Interface edits in a nanobody designed against 5-hydroxyisourate hydrolase

The target was 5-hydroxyisourate hydrolase from Actinomycetes: MTPDQNASHSADQNAGRSTPATISTHVLDAALGRPAADLPLTLTDPDGTAHPLSTDADGRARLPDGAAPGIWTLTFETGPWFAAQDRATFYPSIEVCFEVVAGEHHHVALLLSPFAYTTYRGS

The starting nanobody, numbered sequentially along its chain, was: QLQLVESGGGLVQAGGSMRLSCAASGTIENALMGWHRQAPGKQRELVAKILTRLTMFDDSVKGRFTISRDNTKNTVYLQMNSLKVEDTAVYYCAAEVFRRGPYEYWGQGTQVTVSS

The predicted pose of the binder on its target:
């Protein structure tokens, strides 16, 4: 696809515009060794619009539609989630700010414990 | 400054059913909502909690009570079935809000009396 991609500077821009970015997350309860199911979360887009989600039984969630490029924030409502289980936590919420690039998949992984977490870009 | 108002309490025969409602003065979407009860001479104790779909119940009411919420009406419900005399208590709605620090809000309570 090399010549088309050169004629294609517009086509690469069109491919980027016609192939929207995607966002997903996976949350593990690292203290219990289980998926973090039914965890409320919010994706905030570059315009400041909130997209509420929650994790499924496997601890996964994804934005159902394509994502505009720019700066996004994923907010995990860890405080109420741990409280619903009678578990104390240091984290009333966790916010992860990241950049979305057109045409790419962005997987924001979270390893969650009551008093520690790790986040990284997965695949 | 969230205000909670319970309704639906009253007198019911053992084996009967009753639904309690808790109307909130503002959004409950991000709150852990719950029902507690206090029988005469006893400490207030948890009955049920709900966060979105995640629910927890005291063992004494499992299988008899259900909890639900309607965020568009800012209302939480406690459906009580197969009521027993020992369910007699004042029932309180509670909200825990975690933004800007944990806050607890309580309603004034509604009396439930189960007669044999």
């Amino acid at each position: 696809m090399t010549p088309d991609q050169n004629a294609s500077h517009s086509a690469d821009q069109n491919a980027g515009r016609s192939t929207p970015a995607t966002i997903s997350t996976h949350v593990l309860d690292a203290a219990l060794g289980r998926p973090a199911a039914d965890l409320p979360l919010t994706l905030t887009d570059p315009d400041g619009t909130a997209h509420p989600l929650s994790t499924d039984a496997d601890g996964r969630a994804r934005l159902p539609d394509g994502a505009a490029p720019g700066i996004w924030t994923l907010t995990f409502e860890t405080g109420p989630w741990f409280a619903a289980q009678d578990r104390a936590t240091f984290y009333p919420s966790i916010e992860v700010c990241f950049e979305v690039v057109a045409g790419e998949h962005h997987h924001v992984a979270l390893l969650l414990s009551p008093f520690a977490y790790t986040t990284y870009r997965g695949s | 400054q969230l205000q909670l108002v319970e309704s639906g309490g009253g007198l019911v025969q053992a084996g009967g059913s009753m639904r309690l409602s808790c109307a909130a003065s503002g959004t409950i979407e991000n709150a852990l909502m719950g029902w507690h009860r206090q029988a005469p001479g006893k400490q207030r104790e948890l009955v049920a909690k709900i966060l979105t779909r995640l629910t927890m119940f005291d063992d004494s009411v499992k299988g008899r009570f259900t909890i639900s919420r309607d965020n568009t009406k800012n209302t939480v419900y406690l459906q009580m079935n197969s009521l027993k005399v020992e369910d007699t208590a004042v029932y309180y709605c509670a909200a825990e809000v975690f933004r800007r620090g944990p806050y607890e809000y309580w309603g004034q309570g509604t009396q439930v009396t189960v007669s044999s």

All structures and binding effects described here were computed, not measured.

In the first candidate, F98I, the binder's predicted hold on the target was weaker. In CDR3, F98 had rested against the target's helical residues G79, P80 and A83, whereas the variant could not be placed reliably. A flat ring may cover this surface better than a branched chain.

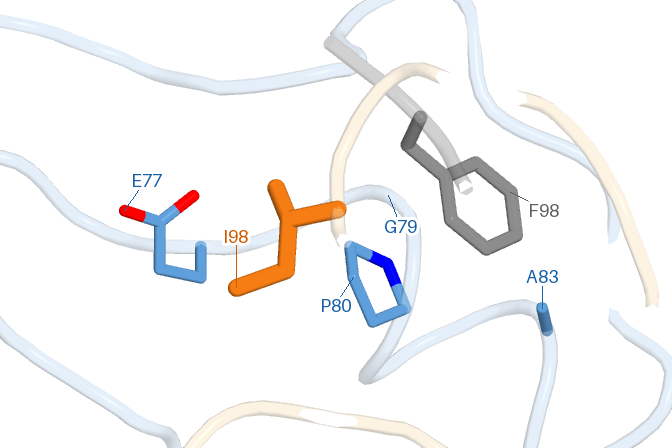
F98I beside target G79, P80 and A83, with the old side chain gray, the new one orange and target residues blue. These views use one predicted model apiece and draw its polar contacts as dashes; some don't hold up in repeat predictions, and the text doesn't count them.

For the candidate combining L32K and L51M, modelled binding deteriorated. Binder L32 had touched target A83 and A84, and L51 had met target P40, P80, W81 and A84. No dependable complex emerged. Charge or added flexibility may have disturbed this nonpolar patch, and the starting design was retained.

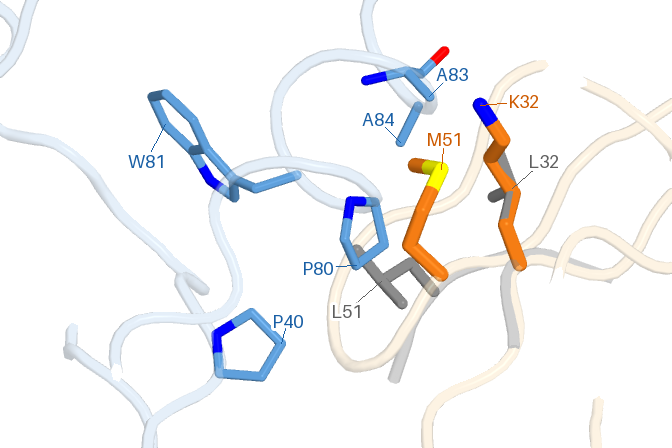
L32K and L51M, overlaid on the earlier pose, near target P40, W81 and A84.

After E29F, the interface was predicted to be more stable. The CDR1 glutamate had lacked a steady partner, but phenylalanine lay against target P40, L41, P52 and L53, probably burying additional nonpolar surface. Binder N30 gained a hydrogen bond to target E77, and binder T52 and R53 settled against target D38, although binder K49 lost its hydrogen bond to the target's A83 backbone. The edit was kept.

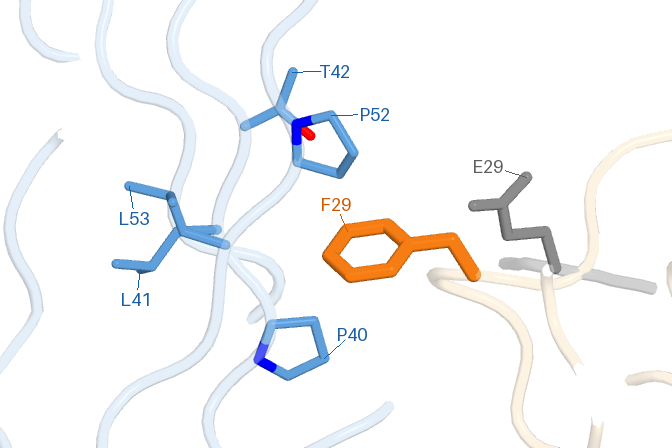
E29F with target P40, L41, P52 and L53.

The N30G candidate underperformed the best design so far in computed binding. Glycine gave up the hydrogen bond to target E77 and only grazed the surface. New contacts from binder T52, R53 and F98 apparently did not compensate.

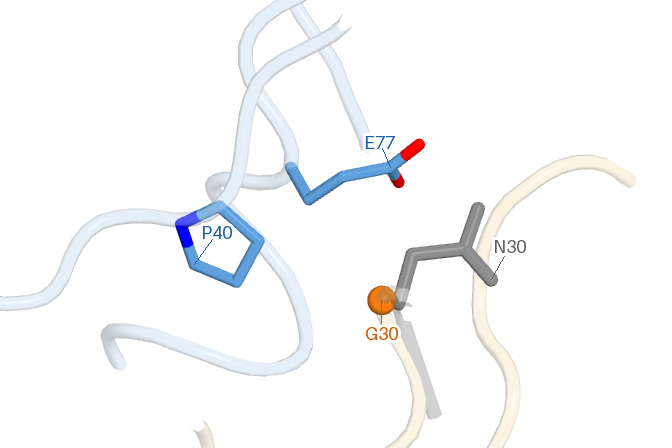
N30G with target P40 and E77.

N30Y weakened predicted binding. Tyrosine still touched target E77 but made no hydrogen bond to it. Together with the glycine result, this suggested that asparagine's polar interaction mattered more than contact alone, and N30 stayed.

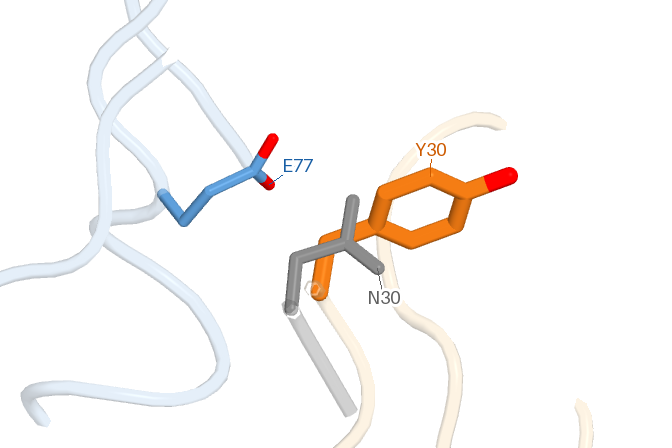
N30Y with target E77.

With F29L and N30R, the binder's expected hold was much weaker. The pose became uncertain, leaving both the packing around target P52 and the hydrogen bond to target E77 in doubt. Either CDR1 edit could have been responsible.

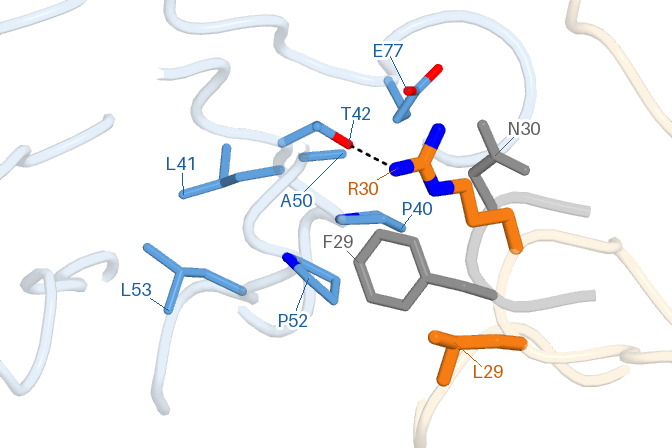
F29L and N30R with target P40, P52 and E77.

For the candidate carrying R53K and R99M, predicted binding deteriorated sharply. The arginines had formed salt bridges with target D38 and E77, respectively, and no clear arrangement replaced them. Lysine keeps the charge with less reach and methionine removes it, but their effects were not separated.

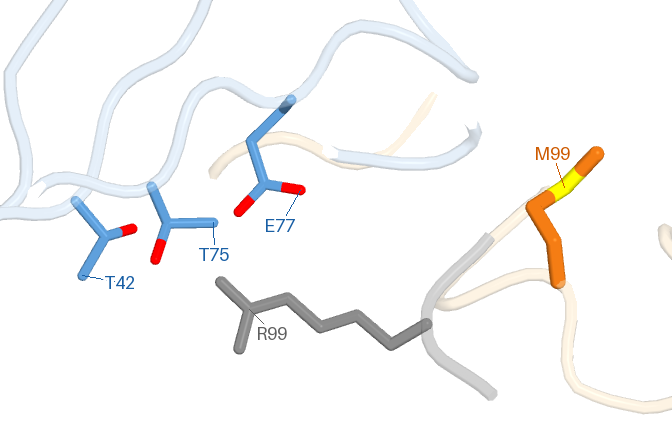
R99M, overlaid on the earlier pose, near target T75 and E77.

The modelled interface after L51Q was far less stable. This CDR2 leucine had sat among target P40, P80, W81 and A84, and the variant had no well-defined position. Burying a polar amide among these largely nonpolar side chains was probably costly.

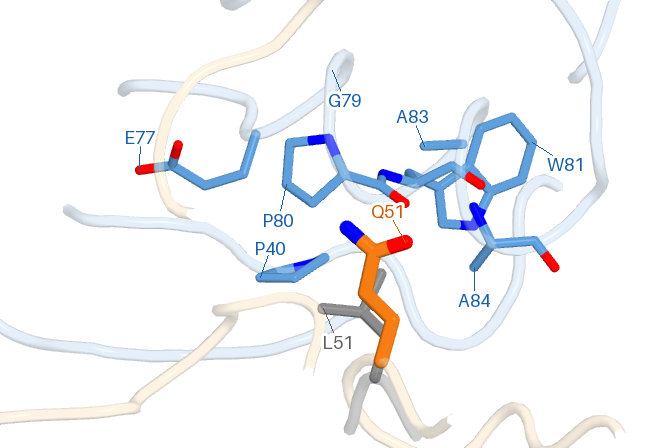
L51Q, overlaid on the earlier pose, near target P40, P80, W81 and A84.

The candidate with L51F and T52I fell far below the best design so far in predicted binding, with no trustworthy pose. Both new residues were hydrophobic, so crowding was a plausible cause. Isoleucine also lacks the hydroxyl of T52, a residue that had hydrogen-bonded to the target's D38 backbone.

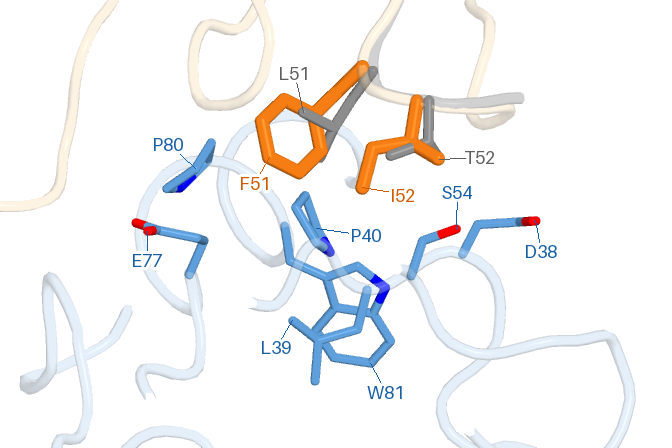
L51F and T52I, overlaid on the earlier pose, near target D38, P40 and W81.

F98S greatly weakened computed binding, and the binder's placement was unresolved. Small, polar serine presumably could not replace the ring's cover over target G79, P80 and A83.

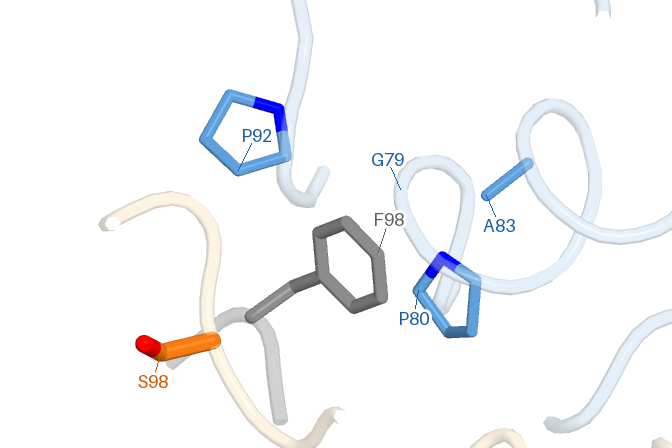
F98S, overlaid on the earlier pose, near target G79, P80 and A83.

In the T52V candidate, the binder's predicted hold was stronger. Valine lost the hydrogen bond to the target's D38 backbone but stayed against D38 and P40 and added target S54. Because valine resembles threonine with a methyl in place of the hydroxyl, the site appeared to prefer compact nonpolar packing. The edit was carried forward.

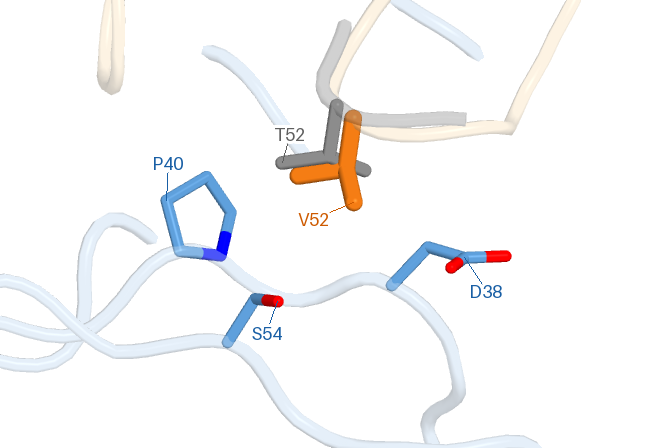
T52V with target D38, P40 and S54.

For N30Y with L32Y, expected binding deteriorated greatly, and no contacts could be assigned with confidence. N30Y alone had already cost the hydrogen bond to target E77. The second tyrosine may also have crowded target A83 and A84.

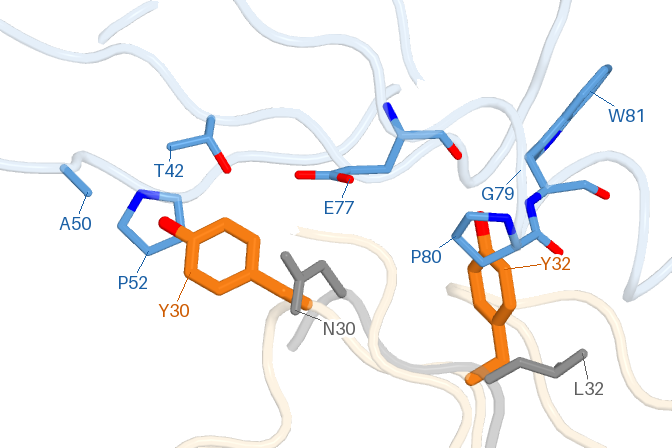
N30Y and L32Y, overlaid on the earlier pose, near target E77, P80 and W81.

After R53G and M56K, the computed interface was more stable. Glycine replaced arginine's salt bridge to target D38 with a hydrogen bond from its own backbone. Binder M56 had lain against target Q85 and D86, and lysine now formed a salt bridge with D86. That charge pairing may have helped, though neither edit was tested alone. Both were kept.

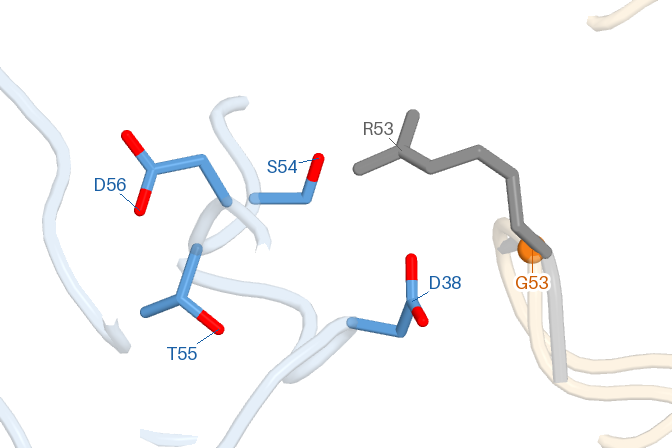
R53G with target D38, S54 and T55.

The candidate with V97T and Y103K outperformed the best design so far in predicted binding and replaced it. Neither CDR3 position touched the target steadily before or after, so the contacts did not explain the gain.

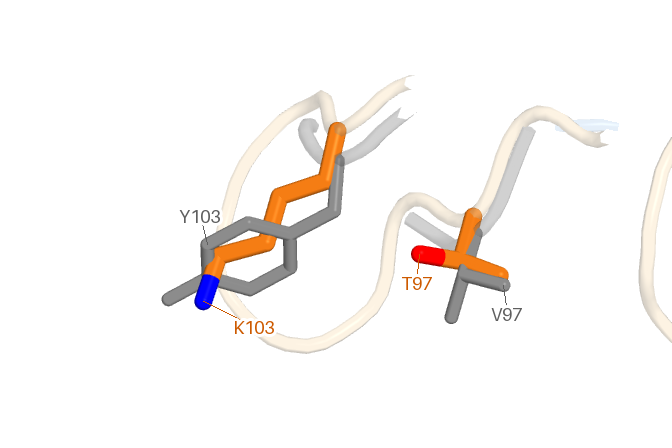
V97T and Y103K, with no target residue close enough to draw.

L54I and R99N left modelled binding about the same and were not adopted. Isoleucine kept leucine's contact with target D38 and added A84. Asparagine lost arginine's contact with target T75 and its salt bridge to E77, and the bridge from binder K56 to target D86 also disappeared. Either the new packing offset these losses or the bridges contributed little.

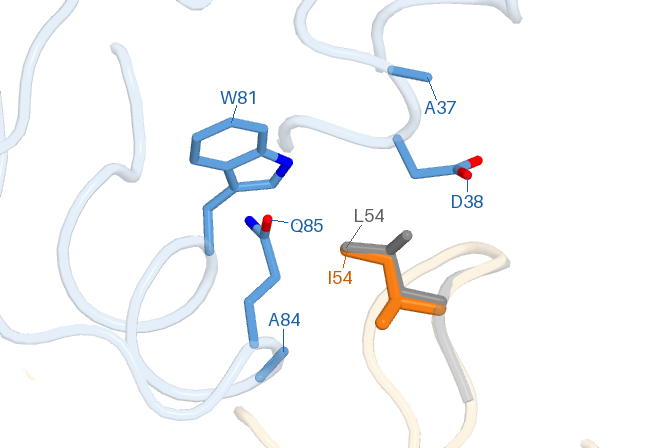
L54I with target D38 and A84.

With V52T and G53K, the binder's expected hold was weaker. Threonine regained its hydrogen bond to the target's D38 backbone but lost target S54, while lysine, like glycine at this stage, only brushed D38. This agreed with the earlier preference for valine, although lysine may have contributed.

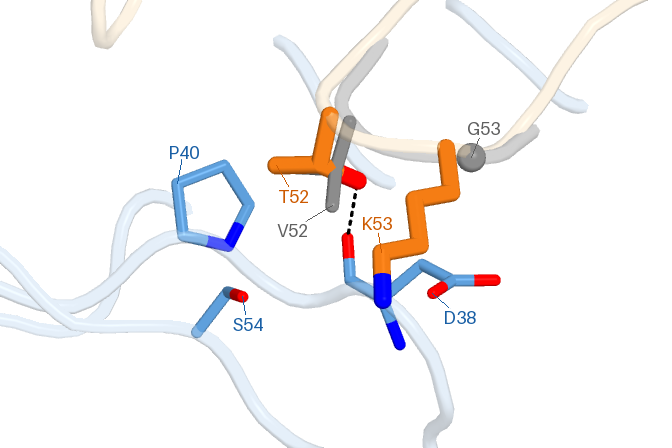
V52T and G53K with target D38, P40 and S54.

The predicted interface after L32I and L51Y was much less stable, and its geometry was uncertain. Both leucines had contacted the target helix around A84. A larger ring or altered branching may have spoiled that fit.

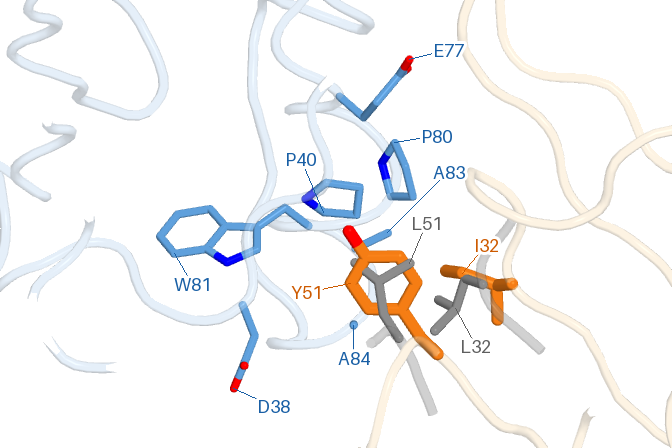
L32I and L51Y with target P80, W81, A83 and A84.

The F98L candidate trailed the best design so far by a wide margin in computed binding. Leucine still met target G79 and P80 but no longer reached A83. As with isoleucine and serine, the result suggested that this helix surface needed the breadth of the ring.

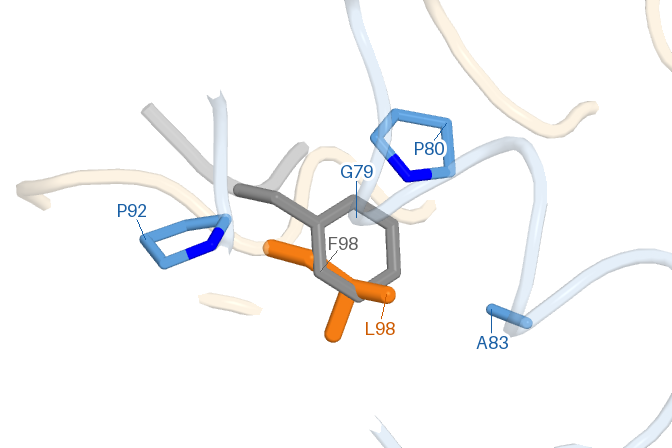
F98L with target G79, P80 and A83.

The best design overall carried E29F, T52V, R53G, M56K, V97T and Y103K, and was predicted to bind far better than the start, with a confidently modelled interface: QLQLVESGGGLVQAGGSMRLSCAASGTIFNALMGWHRQAPGKQRELVAKILVGLTKFDDSVKGRFTISRDNTKNTVYLQMNSLKVEDTAVYYCAAETFRRGPKEYWGQGTQVTVSS

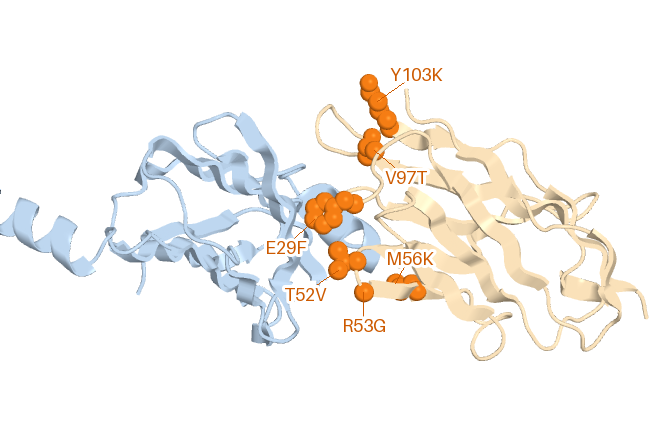
The final complex, with the target pale blue, the binder pale orange and side chains that differ from the start as orange spheres.

The predictions favored a closely fitted nonpolar core. Binder F29 covered target P40, L41, P52 and L53, while F98 spanned target G79, P80 and A83. Leucine was preferred at binder position 51, against target P40, P80, W81 and A84, and compact valine at 52. Binder L32 completed the cover of the helix, although it was never edited alone.

Among polar contacts, the predictions most clearly favored binder N30 as a hydrogen-bond partner for target E77. Positive side chains also faced acidic ones, with binder K49 and K56 at target D86 and binder R99 at E77, but K49 was untested and the other two bridges could be lost in one candidate at little net cost. Binder G53, T97 and K103 were favored only as parts of paired edits and held no steady contact in the final complex. The predictions argued against removing the ring at binder position 98, placing glycine or tyrosine at 30, introducing a polar residue at 51 and, on the evidence of paired edits only, putting aromatic bulk at 32 or 51.